# Editing a minibinder against a secreted Legionella endonuclease

The target is a secreted endonuclease from Legionella, or possibly one domain of it: MKRHLIISLLALIMTACAVKDKQYYQAHPEELQKALMGCPNQSPRYVSCSQLKSIALTFNELASQLQANPQKFGNKILELQQQIAQKKEQLKNNPENKQEIQDALQKKQQELTDRLIMVKLFESPAR

The starting design is a helical minibinder of 65 residues: SKEEEAKKLMEQLQQLMQKLQEALKKMADDDDDDDDDDDIIAVKIIFNMIMPLAKLMRKLARLLR

Predicted structure:
């Protein structure tokens, strides 16, 4: 069955590369900017202008926070990393509220990812 | 000289940050989200300031290395 797993993984990868959905634009701010130029009149095939707006609103808020207080922004990244590690440790004990902890973990991971994207966006190219 | 170019870029960066802060203040008075078309125009304007701000910061960092 190893061949069927490999074929299934390749099909999943091909579909993800061919489909530019909400998660794609969350990870690619330059493509988000291009797609927003068409809003509200035109949107990409697999996302709405409301979804693009929501992503851009999140980035606008994070940029405001980064501009206002870069040290506090960095401290929040460290807090999120620590909270993620703590929730992963809690899940090892197979707790009764496992689903609640998993949902909070996913939310914290997305919050961290968005902030790291903003830092990378403003960071100079490596050396 | 690189020092004068870096100073010029820092001034451009500060101007753009000030414009961004002013735009964010305008949006803070409007927390009514029943008109998505007006909201997306405001969000789009602000995001279009963020992208060149990031490019200026990358250019400045290259000059200062």
């Amino acid at each position: 069955m190893k061949r069927h797993l490999i074929i299934s993984l390749l099909a999943l990868i091909m579909t993800a590369c061919a489909v530019k959905d909400k998660q794609y634009y969350q990870a690619h701010p330059e493509e988000l900017q291009k797609a927003l130029m068409g809003c509200p009149n035109q949107s990409p095939r697999y996302v709405s202008c409301s979804q693009l707006k929501s992503i851009a609103l999140t980035f606008n808020e994070l940029a405001s926070q980064l501009q206002a207080n870069p040290q506090k922004f960095g401290n929040k990244i460290l807090e999120l990393q620590q909270q993620i590690a703590q929730k992963k440790e809690q899940l090892k004990n197979n707790p009764e509220n496992k689903q609640e902890i998993q949902d909070a973990l996913q939310k914290k991971q997305q919050e961290l990812t968005d902030r790291l994207i903003m830092v990378k966006l403003f960071e100079s190219p490596a050396r | 000289s690189k020092e004068e170019e870096a100073k010029k870029l820092m001034e451009q960066l500060q101007q753009l940050m000030q414009k961004l802060q002013e735009a964010l203040k305008k949006m803070a008075d409007d927390d009514d989200d029943d008109d998505d078309d007006d909201d997306i125009i405001a969000v789009k304007i602000i995001f279009n300031m963020i992208m060149p701000l990031a490019k200026l910061m990358r250019k400045l960092a290259r000059l200062l290395r």

The site on the target is mostly helical. It offers hydrophobic side chains such as L32, L36, F59, L121 and F122, interspersed with polar ones such as Q33, K53, N60, S64 and Q67. Loops contribute C39, P40 and E123 to P125.

All structures and outcomes here are computed rather than measured, so read every effect on binding as a prediction. The starting design has no reliable placement on the target, so we cannot say what its residues touch.

## 1. K44E

The first mutant reverses a charge in the binder's second helix, from lysine to glutamate. It is disfavored by the calculation, and the start remains the working design. Neither version docks reliably, so contacts offer no explanation.

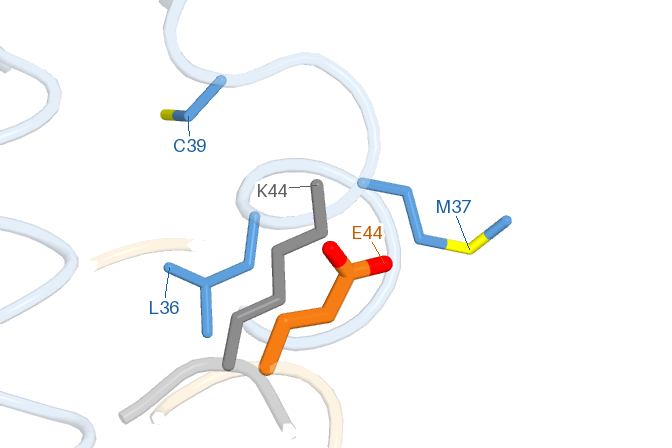
K44E with target L36, M37 and C39, showing the old side chain in gray, the new one in orange and target residues in blue. Throughout, dashed lines are the polar contacts of just the one model drawn; the text goes by what most predictions agree on, which may be fewer bonds.

## 2. K8R

In the first helix, arginine replaces lysine and preserves the positive charge. The calculation is essentially indifferent. Placement stays uncertain, and the edit is not kept.

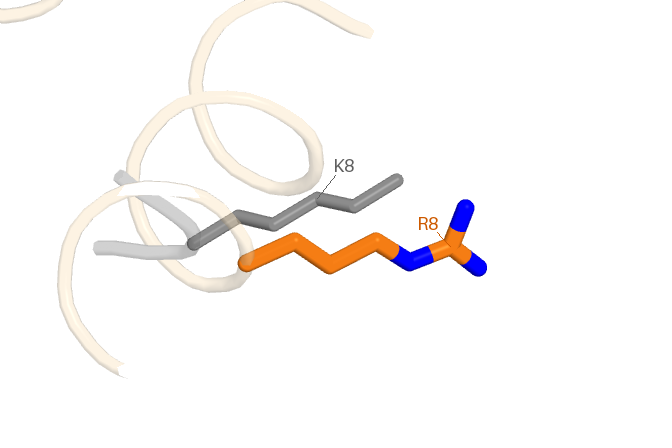
K8R, with no target residue near enough to draw.

## 3. D39Y/R58K/A61Y

Tyrosines replace an aspartate and an alanine in the second helix, while an arginine becomes lysine. The calculation disfavors the set. With no dependable pose, the loss cannot be traced to any one edit.

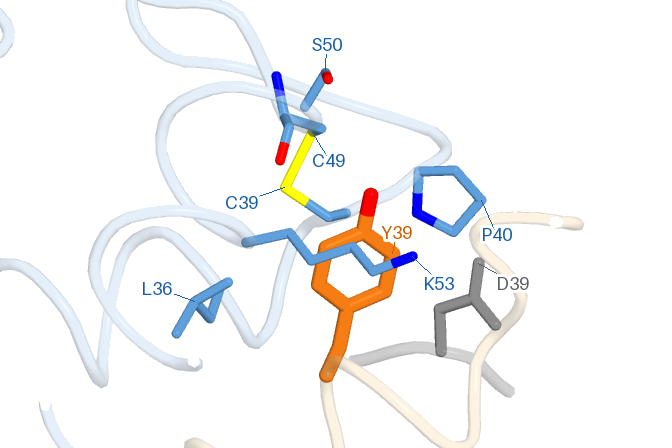
D39Y with target residues including P40, C49 and K53, the old binder superimposed on the new pose.

## 4. I46T/L53F/A61G

This mutant puts a small polar threonine, an aromatic ring and a flexible glycine into the second helix. It comes out about level and is set aside. The pose remains unresolved, and the edits could be individually neutral or could offset one another.

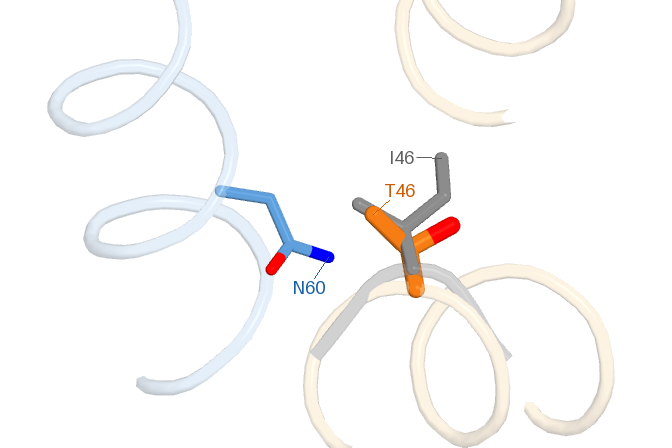
I46T with target N60.

## 5. D37H/I46V/N48W

Again in the second helix, histidine replaces an acid, isoleucine shortens to valine, and asparagine gives way to bulky tryptophan. The combination is disfavored, and there is no trustworthy interface to tell us why.

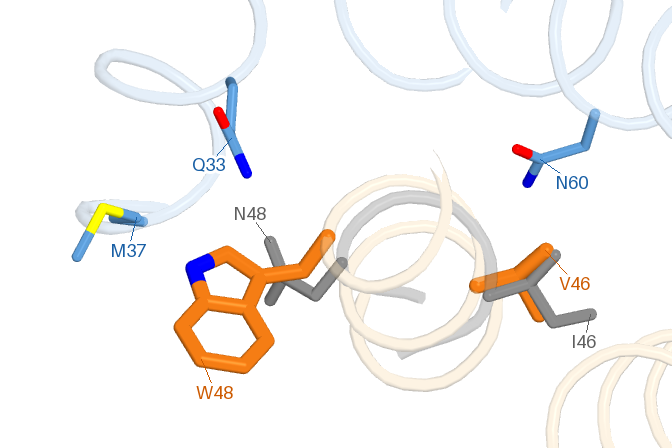
N48W and I46V with target Q33, M37 and N60.

## 6. L24V

A leucine in the first helix becomes valine, smaller but still hydrophobic. The edit is neither favored nor disfavored to any real degree. The binder still lacks a settled position, and leucine stays.

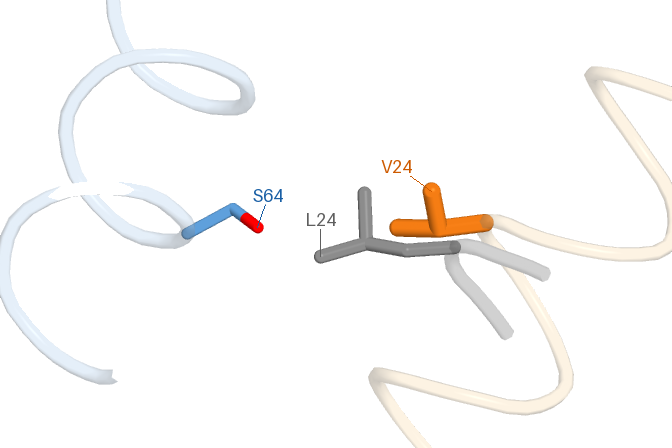
L24V with target S64.

## 7. R58F

Phenylalanine replaces an arginine late in the second helix, removing its charge and side-chain hydrogen-bond donors. The calculation disfavors this, though the uncertain pose leaves the cause open.

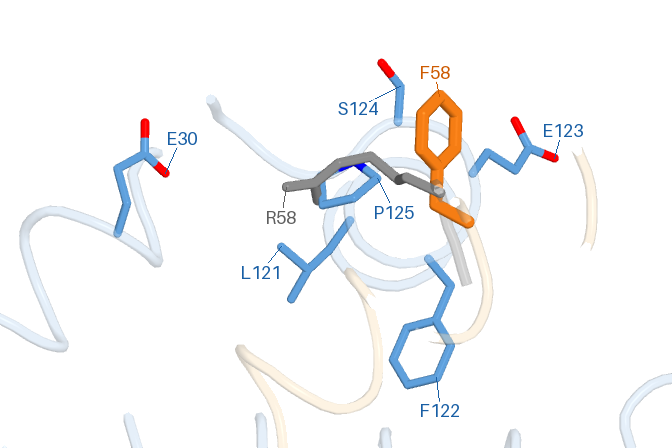
R58F with target E30 and L121 through P125.

## 8. I50E

A hydrophobic isoleucine midway along the second helix becomes a charged glutamate. This mutant is disfavored. The position may prefer a nonpolar side chain, but neither model gives reliable contacts to support that.

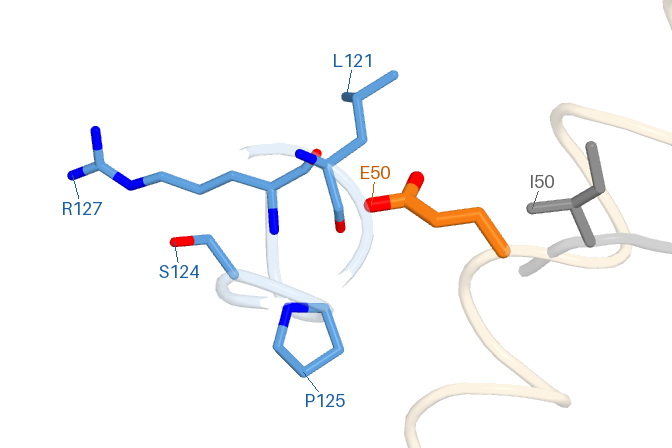
I50E with target L121, S124, P125 and R127, the old binder overlaid on the new pose.

## 9. L24K

The first-helix leucine now becomes lysine, which is long, flexible and charged. The calculation favors it, and this mutant becomes the working design.

For the first time the binder has a credible pose, with K24 hydrogen-bonding to target S64. Neither leucine nor valine can make that side-chain bond, which may explain the difference. Several second-helix residues also have identifiable partners now.

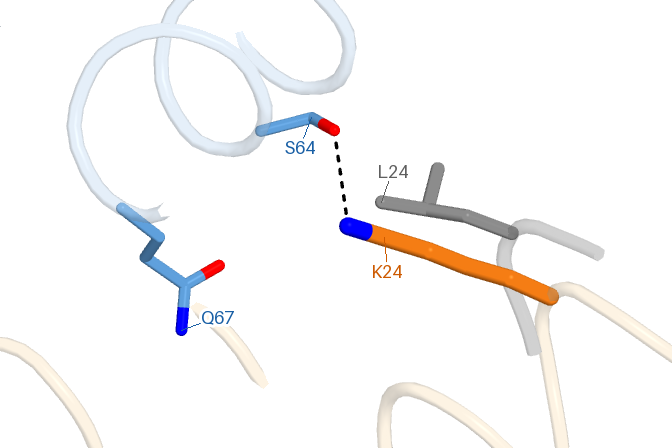
L24K with target S64 and Q67.

## 10. I50T

In the working design, binder I50 rests against target N60, A63 and F122. Threonine keeps the branched shape but is smaller and carries a hydroxyl. The edit is strongly disfavored, and the defined pose disappears. Taken with I50E, this suggests that polarity is poorly tolerated against this largely nonpolar patch.

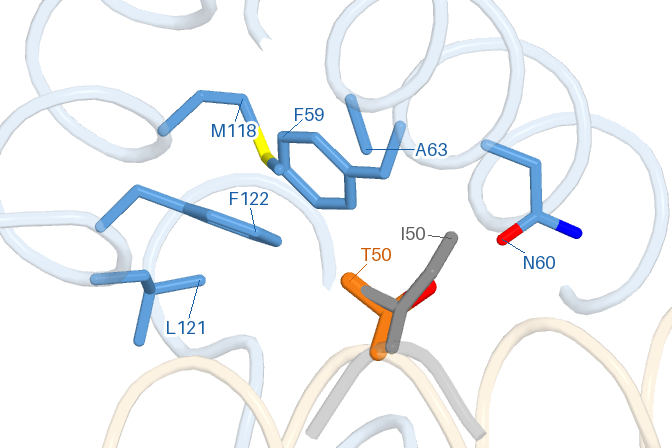
I50T with target residues including N60, A63 and F122.

## 11. K44S

Binder K44 lies against target L36 and hydrogen-bonds to the backbone of M37 and C39. Shortening it to serine is disfavored by the calculation, and docking becomes uncertain. Lysine probably supplies both reach and a donor for backbone carbonyls. Serine lacks the reach, and the glutamate tried earlier lacks the donor.

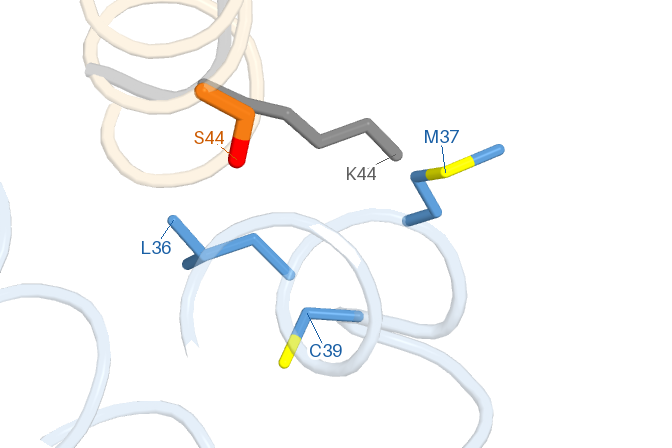
K44S with target L36, M37 and C39.

## 12. I46D

Aspartate replaces binder I46, which sits against target N60. The calculation disfavors this heavily, and no reliable pose remains. A charge at a packed position may be costly, and aspartate is also a poor helix former. Uncharged threonine made little difference in mutant 4, although it came with other edits and without a defined interface.

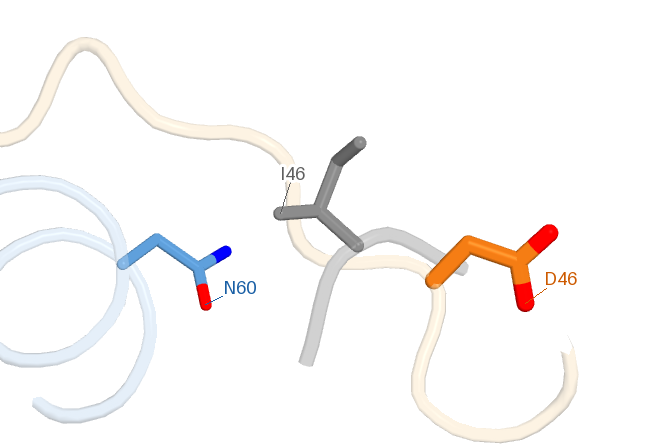
I46D with target N60, the mutant superimposed on the earlier design's pose.

## 13. M57K

Binder M57, in the second helix, contacts target F122. Lysine offers a similarly flexible chain with a charged tip. It is strongly favored and joins L24K in the working design.

K57 still lies against F122, while new contacts appear between binder D37 and target P40 and between binder R62 and target A126. Lysine's methylenes plausibly preserve the packing while its amine suits a solvent-exposed edge, but the local contacts do not explain so large a gain.

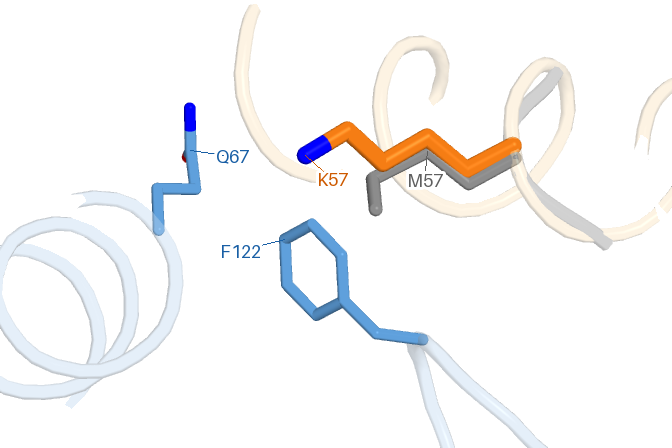
M57K with target Q67 and F122.

## 14. D37E/M51W/R58E

Along the second helix, binder D37 touches target P40, and M51 nestles among target P29, E30, Q33 and L121. Binder R58 hydrogen-bonds to the target's L121 backbone and contacts S124. The edits lengthen the first, enlarge the second and reverse the charge of the third.

Together they are strongly disfavored, and the binder loses its clear placement. Tryptophan may crowd the methionine's niche, and glutamate cannot donate arginine's hydrogen bond, but these effects are not separated.

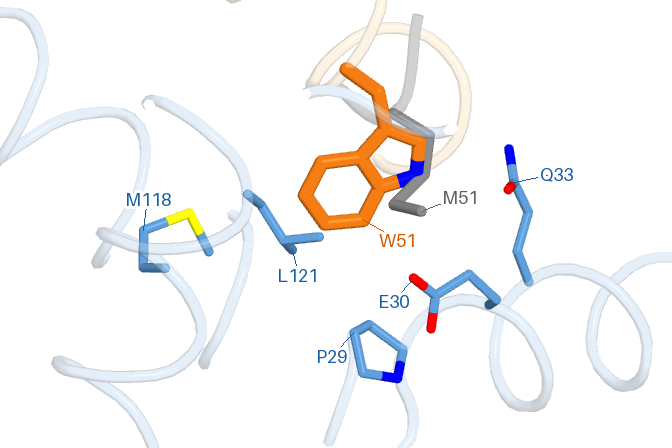
M51W with target P29, E30, Q33, M118 and L121.

## 15. M17R/A54M/K57R

Binder M17, in the first helix, has no consistent target partner. A54 sits against target L121 and F122, and K57 also meets F122. All three side chains grow larger.

The calculation disfavors the mutant by a wide margin, leaving no dependable pose. Crowding around F122 is a reasonable guess, though no single edit can be blamed.

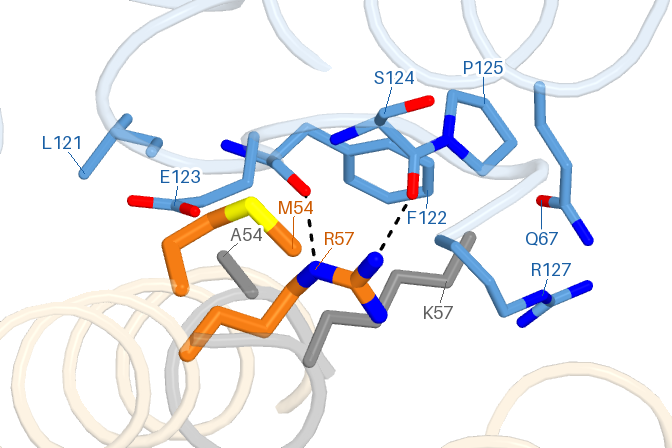
K57R and A54M with target residues including Q67, L121 and F122.

## 16. N48K

Binder N48 hydrogen-bonds to target Q33, and lysine exchanges its short neutral amide for a long cationic chain. The edit is sharply disfavored, and the pose becomes unreliable. The pairing probably depends on the amide's size and geometry, which would also fit the loss in the mutant containing N48W.

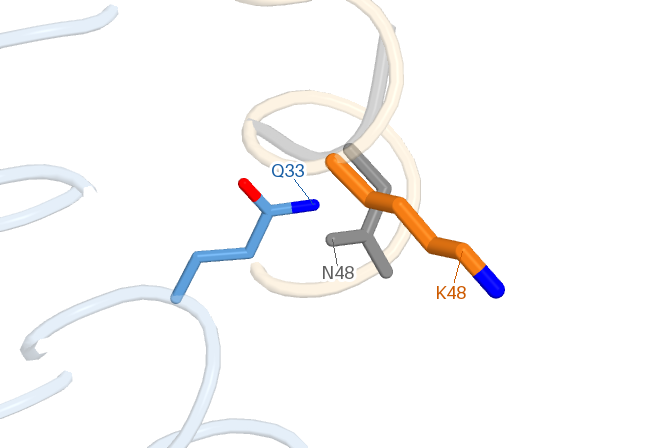
N48K with target Q33.

## 17. M17E/D39E/I50V

Binder M17, without a steady contact, becomes glutamate. D39, which only grazes target K53, gains a methylene, and I50, against target A63 and F122, loses one. The calculation favors the combination, and all three edits are kept.

E39 now packs against target K53 and forms a salt bridge with it, presumably through its longer reach. V50 keeps A63 but gives up F122, and E17 still has no steady partner. Binder I41 picks up target P40, and binder R58 picks up E123. The salt bridge is an attractive explanation, but it is not tested alone. Valine's acceptance here suggests that the similarly sized threonine suffers from its polarity.

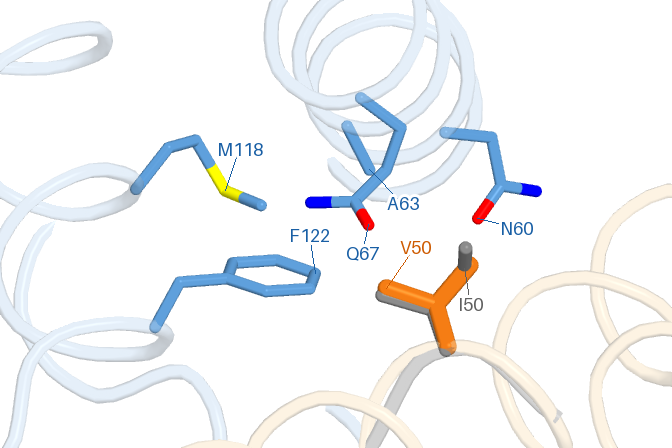
I50V with target N60, A63, Q67, M118 and F122.

## The final design and what the target wants

The best design carries M17E/L24K/D39E/I50V/M57K: SKEEEAKKLMEQLQQLEQKLQEAKKKMADDDDDDDDDDEIIAVKIIFNMVMPLAKLKRKLARLLR

It is strongly favored over the start, and its interface is predicted with confidence.

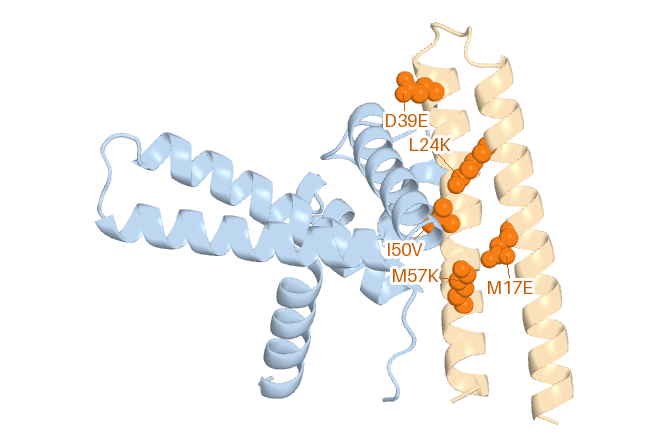
The final complex, with the target pale blue, the binder pale orange and side chains that differ from the start as orange spheres.

The predictions favor an interface carried by the binder's second helix, with a hydrophobic center. Binder F47 spans target L32, Q33, L36, A56, F59 and N60, while I40 and V43 pack around target K53. These three are never edited, so their roles rest on the model alone. Further along, the favored pattern is a nonpolar isoleucine or valine at 50, flexible methionine at 51, and L53 and a small A54 against target F122. The evidence at 51 and 54 comes only from combined edits.

Around that center, the predictions favor polar side chains of suitable reach: glutamate at 39 for target K53, lysine at 44 for the C39 backbone, asparagine at 48 for Q33, and arginine at 58 for the L121 backbone. Lysine at 57 lies against target F122 and, in the final model, hydrogen-bonds to Q67. Lysine is also favored at 24, although its bond to S64 is not among the final contacts.

For predicted binding, avoid aspartate at 46, polar or charged side chains at 50, a short or acidic residue at 44, and lysine at 48. Keep arginine at 58, and be wary of added bulk at 51 and 54.